Interviewer: What surface does this antibody Fv cover on the small subunit of Marinomonas nitrite reductase (NAD(P)H)?

Designer: Mostly loops, mixing exposed leucines, polar residues and a run of glutamates, with a lysine nearby. Every structure and outcome here is a computed prediction, untested by experiment.

Interviewer: The target sequence is: MTTRWTVLCEQADLIEGAGIAAMLDGQQLALFYVPESEQKVFAISNWDPIGKANVLSRGLLANLKDQWSVASPLYKQHYELLSGQCLEEEGVQIPTWSVKLETGKVLVACE

The starting heavy and light chains are: VH: EVKLVESGGGLVKPGGSLKLSCAASGFTFSEYAMSWIRQTPEKRLEWVATITYISGSAYYPDSVKGRFTISKDNARNTLYLQMSSLRSGDTALYYCTRGRSFPYGFDVWGQGTTVTVSS VL: DVLMTQTPLSLPVSLGDQASISCRSSQSLQVGNGISLLEWYLQKPGQSPKLLIYKASNRASGVPDRFSGSGSGTDFTLKISRVEAEDLGVYYCFQVKQPPRTFGSGTKLEIK

The two are predicted to dock like this:
């Protein structure tokens, strides 16, 4: 299947070392800008399935053993930004999207 | 030097119990997720248990859930596997492994300790 | 459970040959960013397994660049560009996307 890249927002909308919320086709995403990482930008679901709220964009970023994660502001469990895996609870994984920076824009892979 | 050394294996009858130990050295034990992986006589590898370092939660496949208990003693740098209701299918070489978190897998392994379940 | 199928089960080679080992999963291992949660391990004779590759294509620390992993989704390949004697043993793939975590059955790399 062919991957389509859609503009999600401007690079200038991102906050270094923090999350912002964004919408994609009715889905609430959390975007993180980590310019020191290989990927630079990450997109995960904003829904915390343990805390049962759209809060992950407000979480604290952590670099645990060269893995970037976000700690939920509600119960402090960590979601690895690349894979969406919860580091504390086996079998808990949240959706992630492929994103990239291109020509001052944040692009997300759809489909 | 990072090192894991298993002990406590042996011969046990079906329905019996054993407790395996894994002594860790050369790293900050409390900061690592730890797992048990077993290798059957047919050389197949099977994940048996993981205990996380952040929350201390324990996870098992259905084949051992309710029969095996993984635990960590950070003060003694020791990982344990309490096994009960043992079956012939539990016969294996049991490895202690160090992992960091999903998806990084197991970057340090011990030499293993053999458990034989036989009538 | 995710079934991990490796082929071939045995791969005889001469030293210096290129070797190619296949692993197929019964479910996609892909997550965002084009990453697949698939690992490769080598167990040399008489030794414990050692991690070679994680996230399908990333070499673990200390692993020579003659080892390369490729593939995504359900189909994965480990290649060894020039087999050396120290590369002999059994290679296992391992998926870490869906609990329970599961290994492939192994591929034995051995001298012709």
């Amino acid at each position: 299947m062919t991957t389509r890249w859609t503009v999600l927002c401007e690079q200038a909308d991102l906050i270094e070392g923090a999350g912002i919320a964004a919408m994609l086709d009715g889905q609430q995403l959390a975007l993180f800008y980590v310019p020191e990482s290989e990927q630079k930008v990450f997109a995960i679901s904003n829904w915390d399935p343990i805390g049962k709220a759209n809060v992950l964009s407000r979480g604290l970023l952590a670099n645990l053993k060269d893995q970037w994660s976000v700690a939920s502001p509600l119960y402090k469990q960590h979601y690895e930004l690349l894979s969406g895996q919860c580091l504390e609870e086996e079998g808990v994984q949240i959706p992630t999207w492929s994103v990239k920076l291109e020509t001052g824009k944040v692009l997300v892979a759809c489909e | 030097e990072v090192k894991l050394v298993e002990s406590g294996g042996g011969l046990v009858k079906p329905g019996g119990s054993l407790k395996l130990s894994c002594a860790a050295s050369g790293f900050t034990f409390s900061e690592y997720a730890m797992s048990w992986i077993r290798q059957t006589p047919e050389k197949r590898l099977e994940w048996v248990a993981t205990i996380t370092y952040i929350s201390g939660s324990a996870y098992y496949p259905d084949s051992v859930k309710g029969r095996f208990t993984i635990s960590k003693d950070n003060a003694r740098n020791t990982l344990y596997l309490q096994m009960s209701s043992l079956r012939s299918g539990d016969t294996a070489l049991y490895y202690c492994t160090r992992g960091r978190s999903f998806p990084y897998g197991f970057d340090v392994w011990g030499q293993g300790t053999t458990v034989t379940v036989s009538s | 459970d995710v079934l991990m199928t490796q082929t071939p089960l045995s791969l005889p080679v001469s030293l210096g040959d290129q070797a190619s080992i296949s692993c197929r999963s019964s479910q996609s291992l892909q997550v965002g960013n084009g990453i697949s949660l698939l690992e490769w391990y080598l167990q040399k004779p008489g030794q414990s397994p050692k991690l070679l590759i994680y996230k399908a294509s990333n070499r673990a620390s200390g692993v020579p660049d003659r080892f390369s992993g490729s593939g995504s989704g359900t189909d994965f390949t480990l290649k060894i560009s020039r087999v050396e004697a120290e590369d002999l043993g059994v290679y296992y793939c391992f998926q870490v996307k869906q609990p329970p975590r599961t290994f492939g059955s192994g591929t034995k790399l051995e001298i012709k």

Numbering runs sequentially along each chain. How do they meet the target?

Designer: Heavy CDR1 reaches target K65, CDR2 lies against L87 through E90, and CDR3 touches Q67, Q85 and L87. Light CDR1 covers target L82, S83, Q85, T96 and S98, while light CDR3 meets Q85, E90 and G91.

Interviewer: Each design is compared with the best so far, the reference. What does heavy F to M at position 102 do?

Designer: Predicted binding is weaker. The phenylalanine rests against target Q85, whereas with methionine the model finds no reliable binding arrangement. A flexible chain may be a poor substitute for a flat ring here.

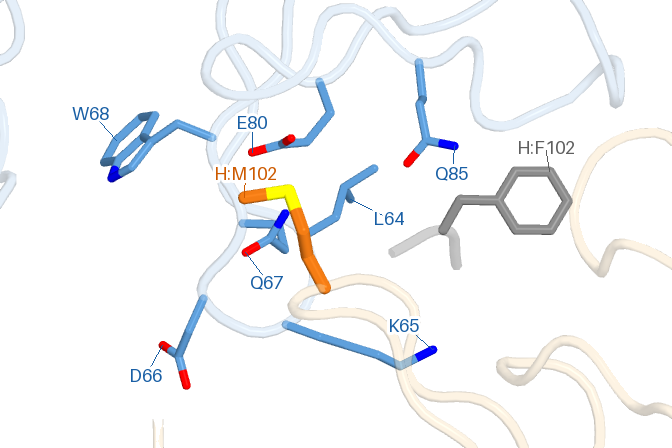
Heavy F to M at position 102 near target K65, Q67 and Q85, with the old side chain gray, the new one orange and target residues blue. The close-ups each come from a single predicted structure, whose polar contacts are dashed; the text goes by what most predictions agree on, which may be fewer bonds.

Interviewer: And heavy R to Y at position 100, with heavy F to W at position 102?

Designer: The pair is predicted to stabilize the complex and becomes the reference. The arginine grazes target L64 and K65, while the tyrosine has no consistent partner. Position 102 trades packing on Q85 for a faint touch on L87. These contacts hardly explain the gain. Removing a positive charge near K65 may help, but neither mutation can be credited alone.

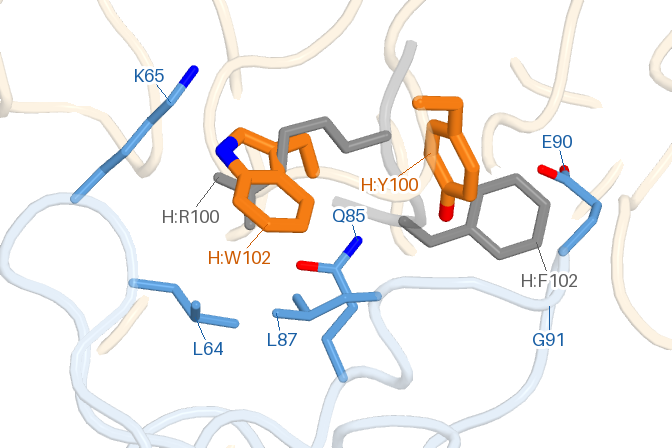
Heavy R to Y at position 100 and F to W at position 102, with target L64, K65, Q85 and L87.

Interviewer: What about light L to F at position 37, plus light K to D at position 97?

Designer: That design is much less likely to bind, by the model. The leucine skims target Q85 and the lysine skims Q93; afterwards, the antibody has no dependable placement. Added bulk or reversed charge could be responsible.

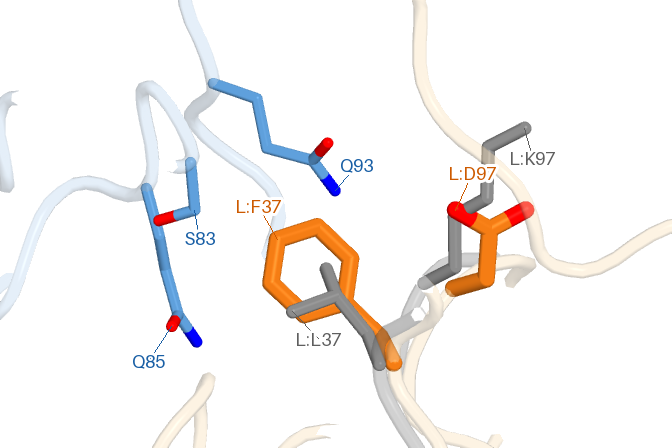
Light L to F at position 37 and K to D at position 97, with target S83, Q85 and Q93.

Interviewer: How does heavy T to R at position 52 fare?

Designer: It is predicted to destabilize the complex severely. Threonine just brushes target E88, and arginine leaves the docking uncertain. Nearby glutamates might seem to invite a positive charge, but such a long side chain probably lacks room.

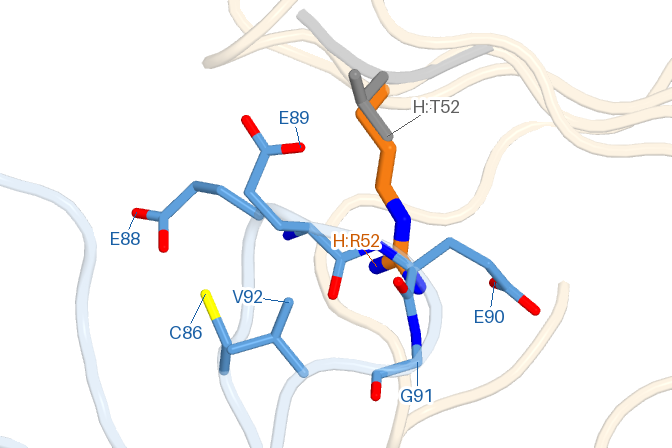
Heavy T to R at position 52, with target E88, E89 and E90.

Interviewer: And light N to Y at position 33?

Designer: Predicted binding is far weaker. Asparagine lies against target L82 and hydrogen bonds to its backbone, while tyrosine yields no convincing complex. A large ring presumably cannot reproduce the small amide's close fit.

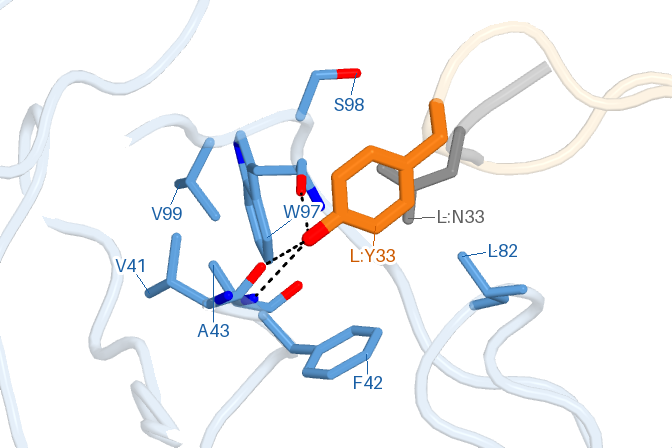
Light N to Y at position 33, with target L82, W97 and S98.

Interviewer: What happens with heavy W to Y at position 102 and heavy Y to D at position 104?

Designer: The combination is predicted to be deleterious. Position 102 goes from grazing target L87 to packing against L64, K65 and L87, and heavy P103 gains contact with K65. Position 104 loses its faint touch on K65, and the aspartate forms no salt bridge. Losing that ring may outweigh the new packing, though the mutations are not separated.

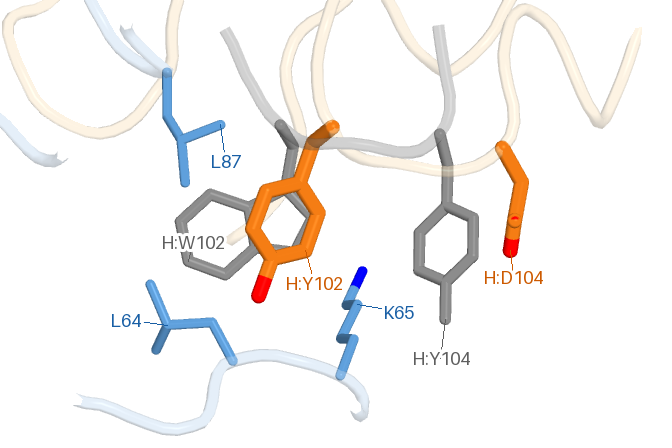
Heavy W to Y at position 102 and Y to D at position 104, with target L64, K65 and L87.

Interviewer: Take light L to Y at position 37.

Designer: This is expected to be a much weaker binder. The leucine's marginal contact with target Q85 gives way to an unsettled complex. Both aromatic replacements here share that result, suggesting limited space.

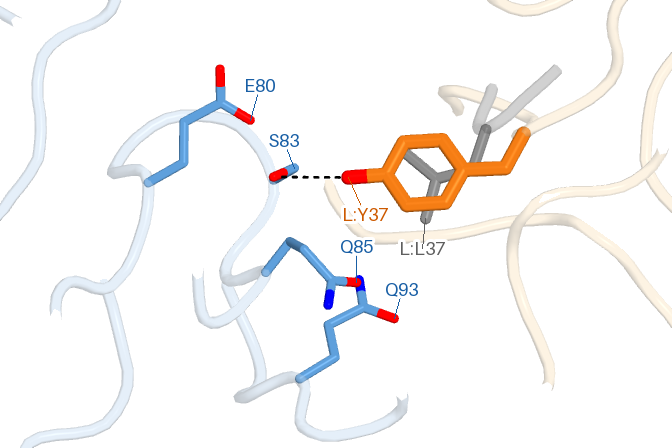
Light L to Y at position 37, with target S83, Q85 and Q93.

Interviewer: How about light V to T at position 31, with light G to Y at position 32?

Designer: Together they are predicted to be strongly deleterious. The valine sits against target S83, and the glycine just reaches L82, S83 and T96. The mutant has no trustworthy docking. A ring replacing glycine could crowd the loop, although the more polar threonine may contribute.

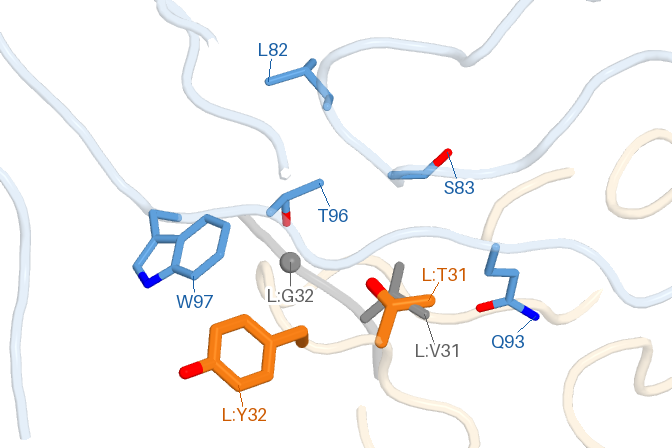
Light V to T at position 31 and G to Y at position 32, with target L82, S83 and T96.

Interviewer: And light G to L at position 32, with light N to R at position 33?

Designer: The model makes binding far less likely. The originals fit around target L82, with asparagine bonding to its backbone; the replacements leave no clear binding mode. Both add bulk where the loop seems to need a close approach.

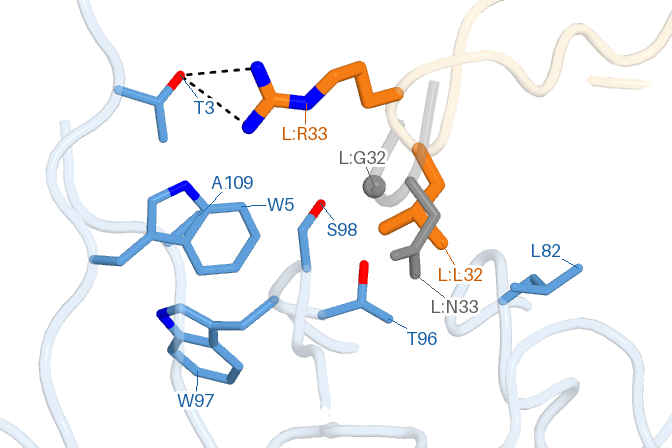
Light G to L at position 32 and N to R at position 33, with target L82, T96 and S98.

Interviewer: What does light R to I at position 101 do?

Designer: It is predicted to destabilize the complex greatly. Arginine forms a salt bridge with target E90, which isoleucine cannot supply, and the antibody's placement becomes unreliable. That charge pair looks like an anchor.

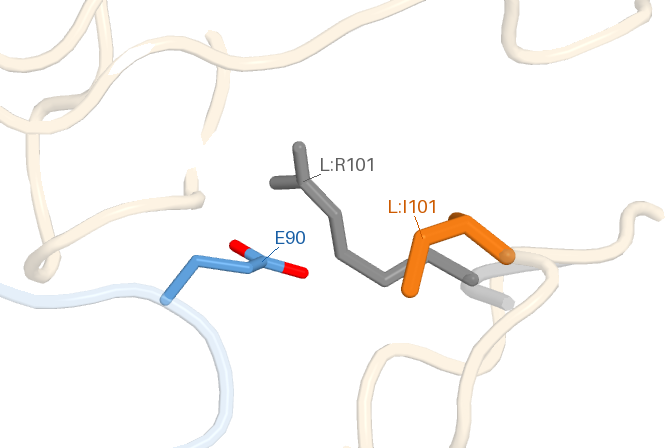
Light R to I at position 101, with target E90.

Interviewer: What about heavy T to N at position 52?

Designer: Predicted binding is stronger, making this the reference. Where threonine only brushes target E88, asparagine packs against it and hydrogen bonds to the L87 backbone. Heavy S55 also settles against E88, though light K55 loses a salt bridge to target E80. The amide apparently reaches the backbone without arginine's bulk.

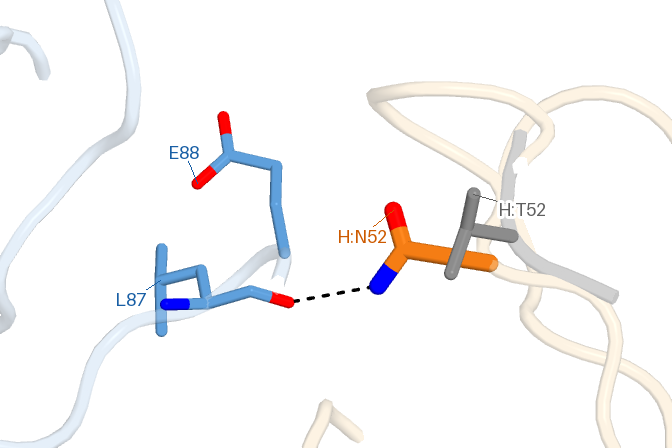
Heavy T to N at position 52, with target L87 and E88.

Interviewer: And heavy Y to D at position 53?

Designer: It is predicted to be beneficial and is carried forward as the reference. Tyrosine merely grazes target L64 and K65, whereas aspartate makes a salt bridge with K65. That seems to outweigh losing heavy Y32's packing on K65 and heavy S101's hydrogen bond to target Q67.

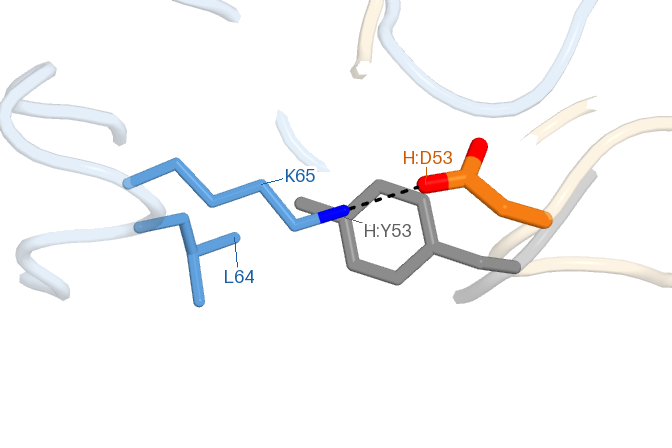
Heavy Y to D at position 53, with target L64 and K65.

Interviewer: How does light K to Y at position 97 compare?

Designer: A weaker binder is expected. The lysine packs against target Q93 and bonds to it through its own backbone, while tyrosine hardly reaches it. A new bond from heavy Y59 to the target E90 backbone apparently fails to compensate.

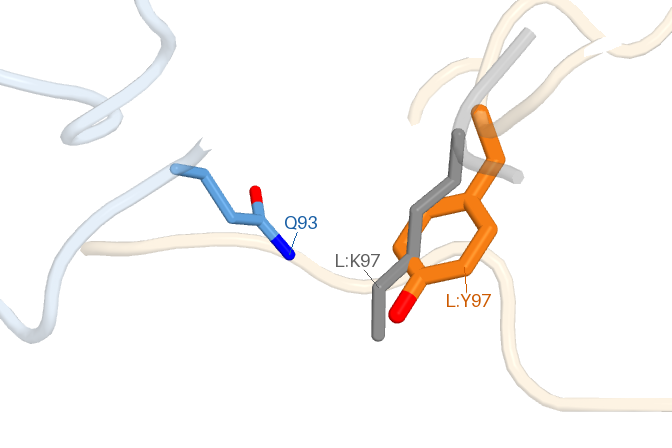
Light K to Y at position 97, with target Q93.

Interviewer: Consider heavy S to Y at position 101, with light G to A at position 32.

Designer: Predicted binding is much weaker. Heavy 101 goes from no lasting contact to brushing target Q67. Light 32 trades a backbone-to-backbone hydrogen bond with target S83 for packing on T96. Light N33 loses its bonds to L82 and T96, and bonds to S98 through its backbone instead of its side chain. Heavy Y59 and Y104 gain bonds to target E90. The disturbed light loop is a plausible cause, though this design cannot isolate it.

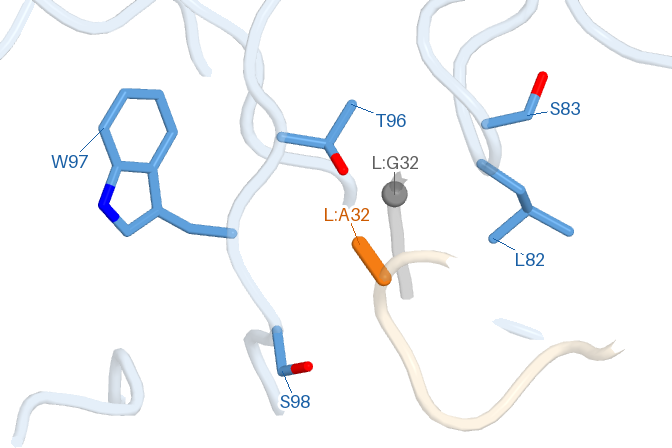
Light G to A at position 32, with target L82, S83, T96 and S98.

Interviewer: And heavy Y to R at position 100, with light G to S at position 32?

Designer: They are predicted to destabilize the complex. Both residues at heavy 100 pack against target K65, but arginine brings like charges together. Serine replaces glycine's S83 bond with bonds to the target I94 and T96 backbones, and packs on P95 and T96. Light N33 loses its hold on L82 and its backbone bond to T96. Repulsion, a shifted loop or both could be responsible.

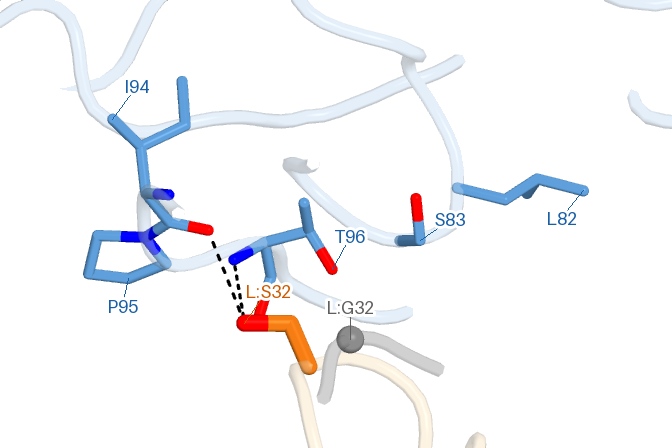
Light G to S at position 32, with target S83, I94, P95 and T96.

Interviewer: What of heavy N to S at position 52, plus light V to D at position 31?

Designer: The design is far less likely to bind, by the model, and has no credible docking. Serine may be too short for asparagine's bond to the target L87 backbone, while aspartate puts a charge where valine rests on target S83. Either could matter.

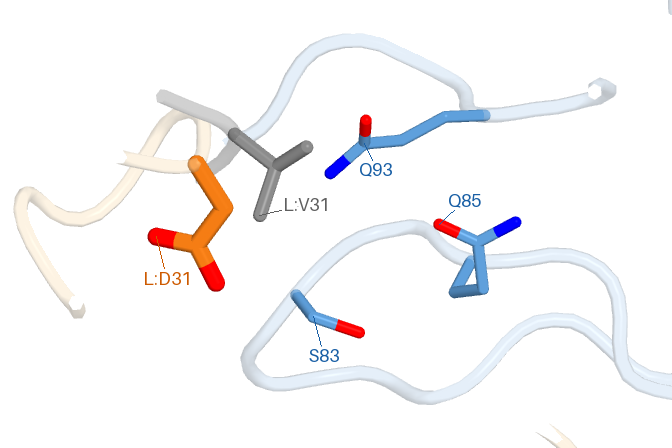
Light V to D at position 31, with target S83, Q85 and Q93.

Interviewer: And light G to A at position 32 alone?

Designer: It is predicted to be strongly deleterious. Its backbone bond moves from target S83 to L82. Light N33 gains a backbone bond to S98 but loses bonds to L82 and T96, and light I35 comes away from L82. One methyl group appears enough to misalign the loop.

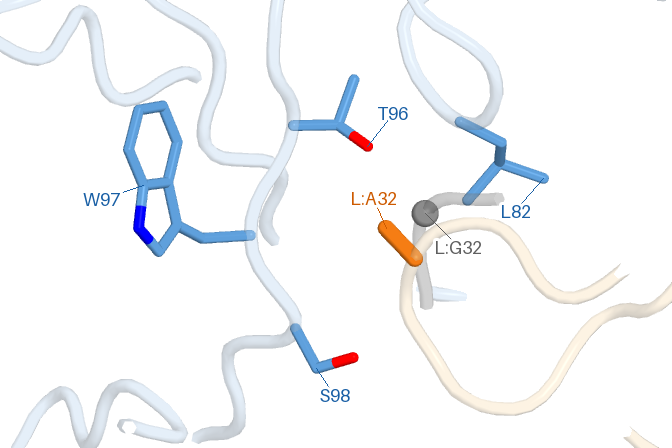
Light G to A at position 32, with target L82, T96 and S98.

Interviewer: Which design is best overall?

Designer: The one with heavy T to N at position 52, Y to D at position 53, R to Y at position 100 and F to W at position 102. Its modelled interface is confident, and predicted binding is far stronger than at the start.

Its sequences are: VH: EVKLVESGGGLVKPGGSLKLSCAASGFTFSEYAMSWIRQTPEKRLEWVATINDISGSAYYPDSVKGRFTISKDNARNTLYLQMSSLRSGDTALYYCTRGYSWPYGFDVWGQGTTVTVSS VL: DVLMTQTPLSLPVSLGDQASISCRSSQSLQVGNGISLLEWYLQKPGQSPKLLIYKASNRASGVPDRFSGSGSGTDFTLKISRVEAEDLGVYYCFQVKQPPRTFGSGTKLEIK

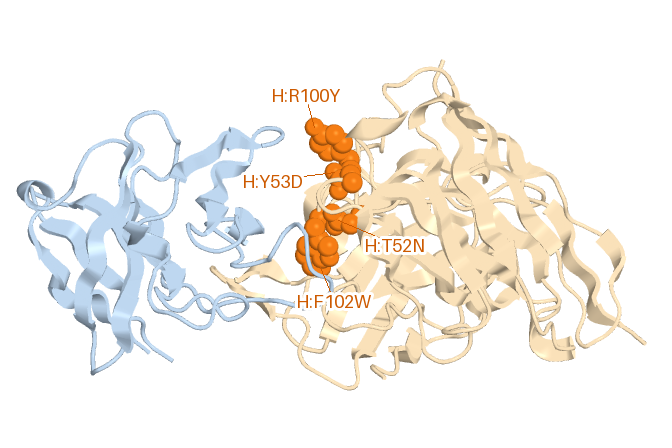
The final complex, with the target pale blue, the binder pale orange and side chains that differ from the start as orange spheres.

Interviewer: So what does this target want from a binder?

Designer: The predictions favor complementary charges: aspartate at heavy 53 for target K65, and arginine at light 101 for target E90. They favor a compact amide at heavy 52 for the L87 backbone, with heavy I54, S55 and Y59 along L87 through E90. Aromatics at heavy 100 and 102, supported as a pair, cover K65, Q85 and L87.

On the light chain, they favor keeping V31, G32 and N33 fitted to target L82, S83, T96 and S98, with L37 against Q85 and K97 against Q93. They disfavor any tested side chain at light 32, rings at light 33, 37 or 97, arginine at heavy 52 and, more tentatively, positive charge beside target K65.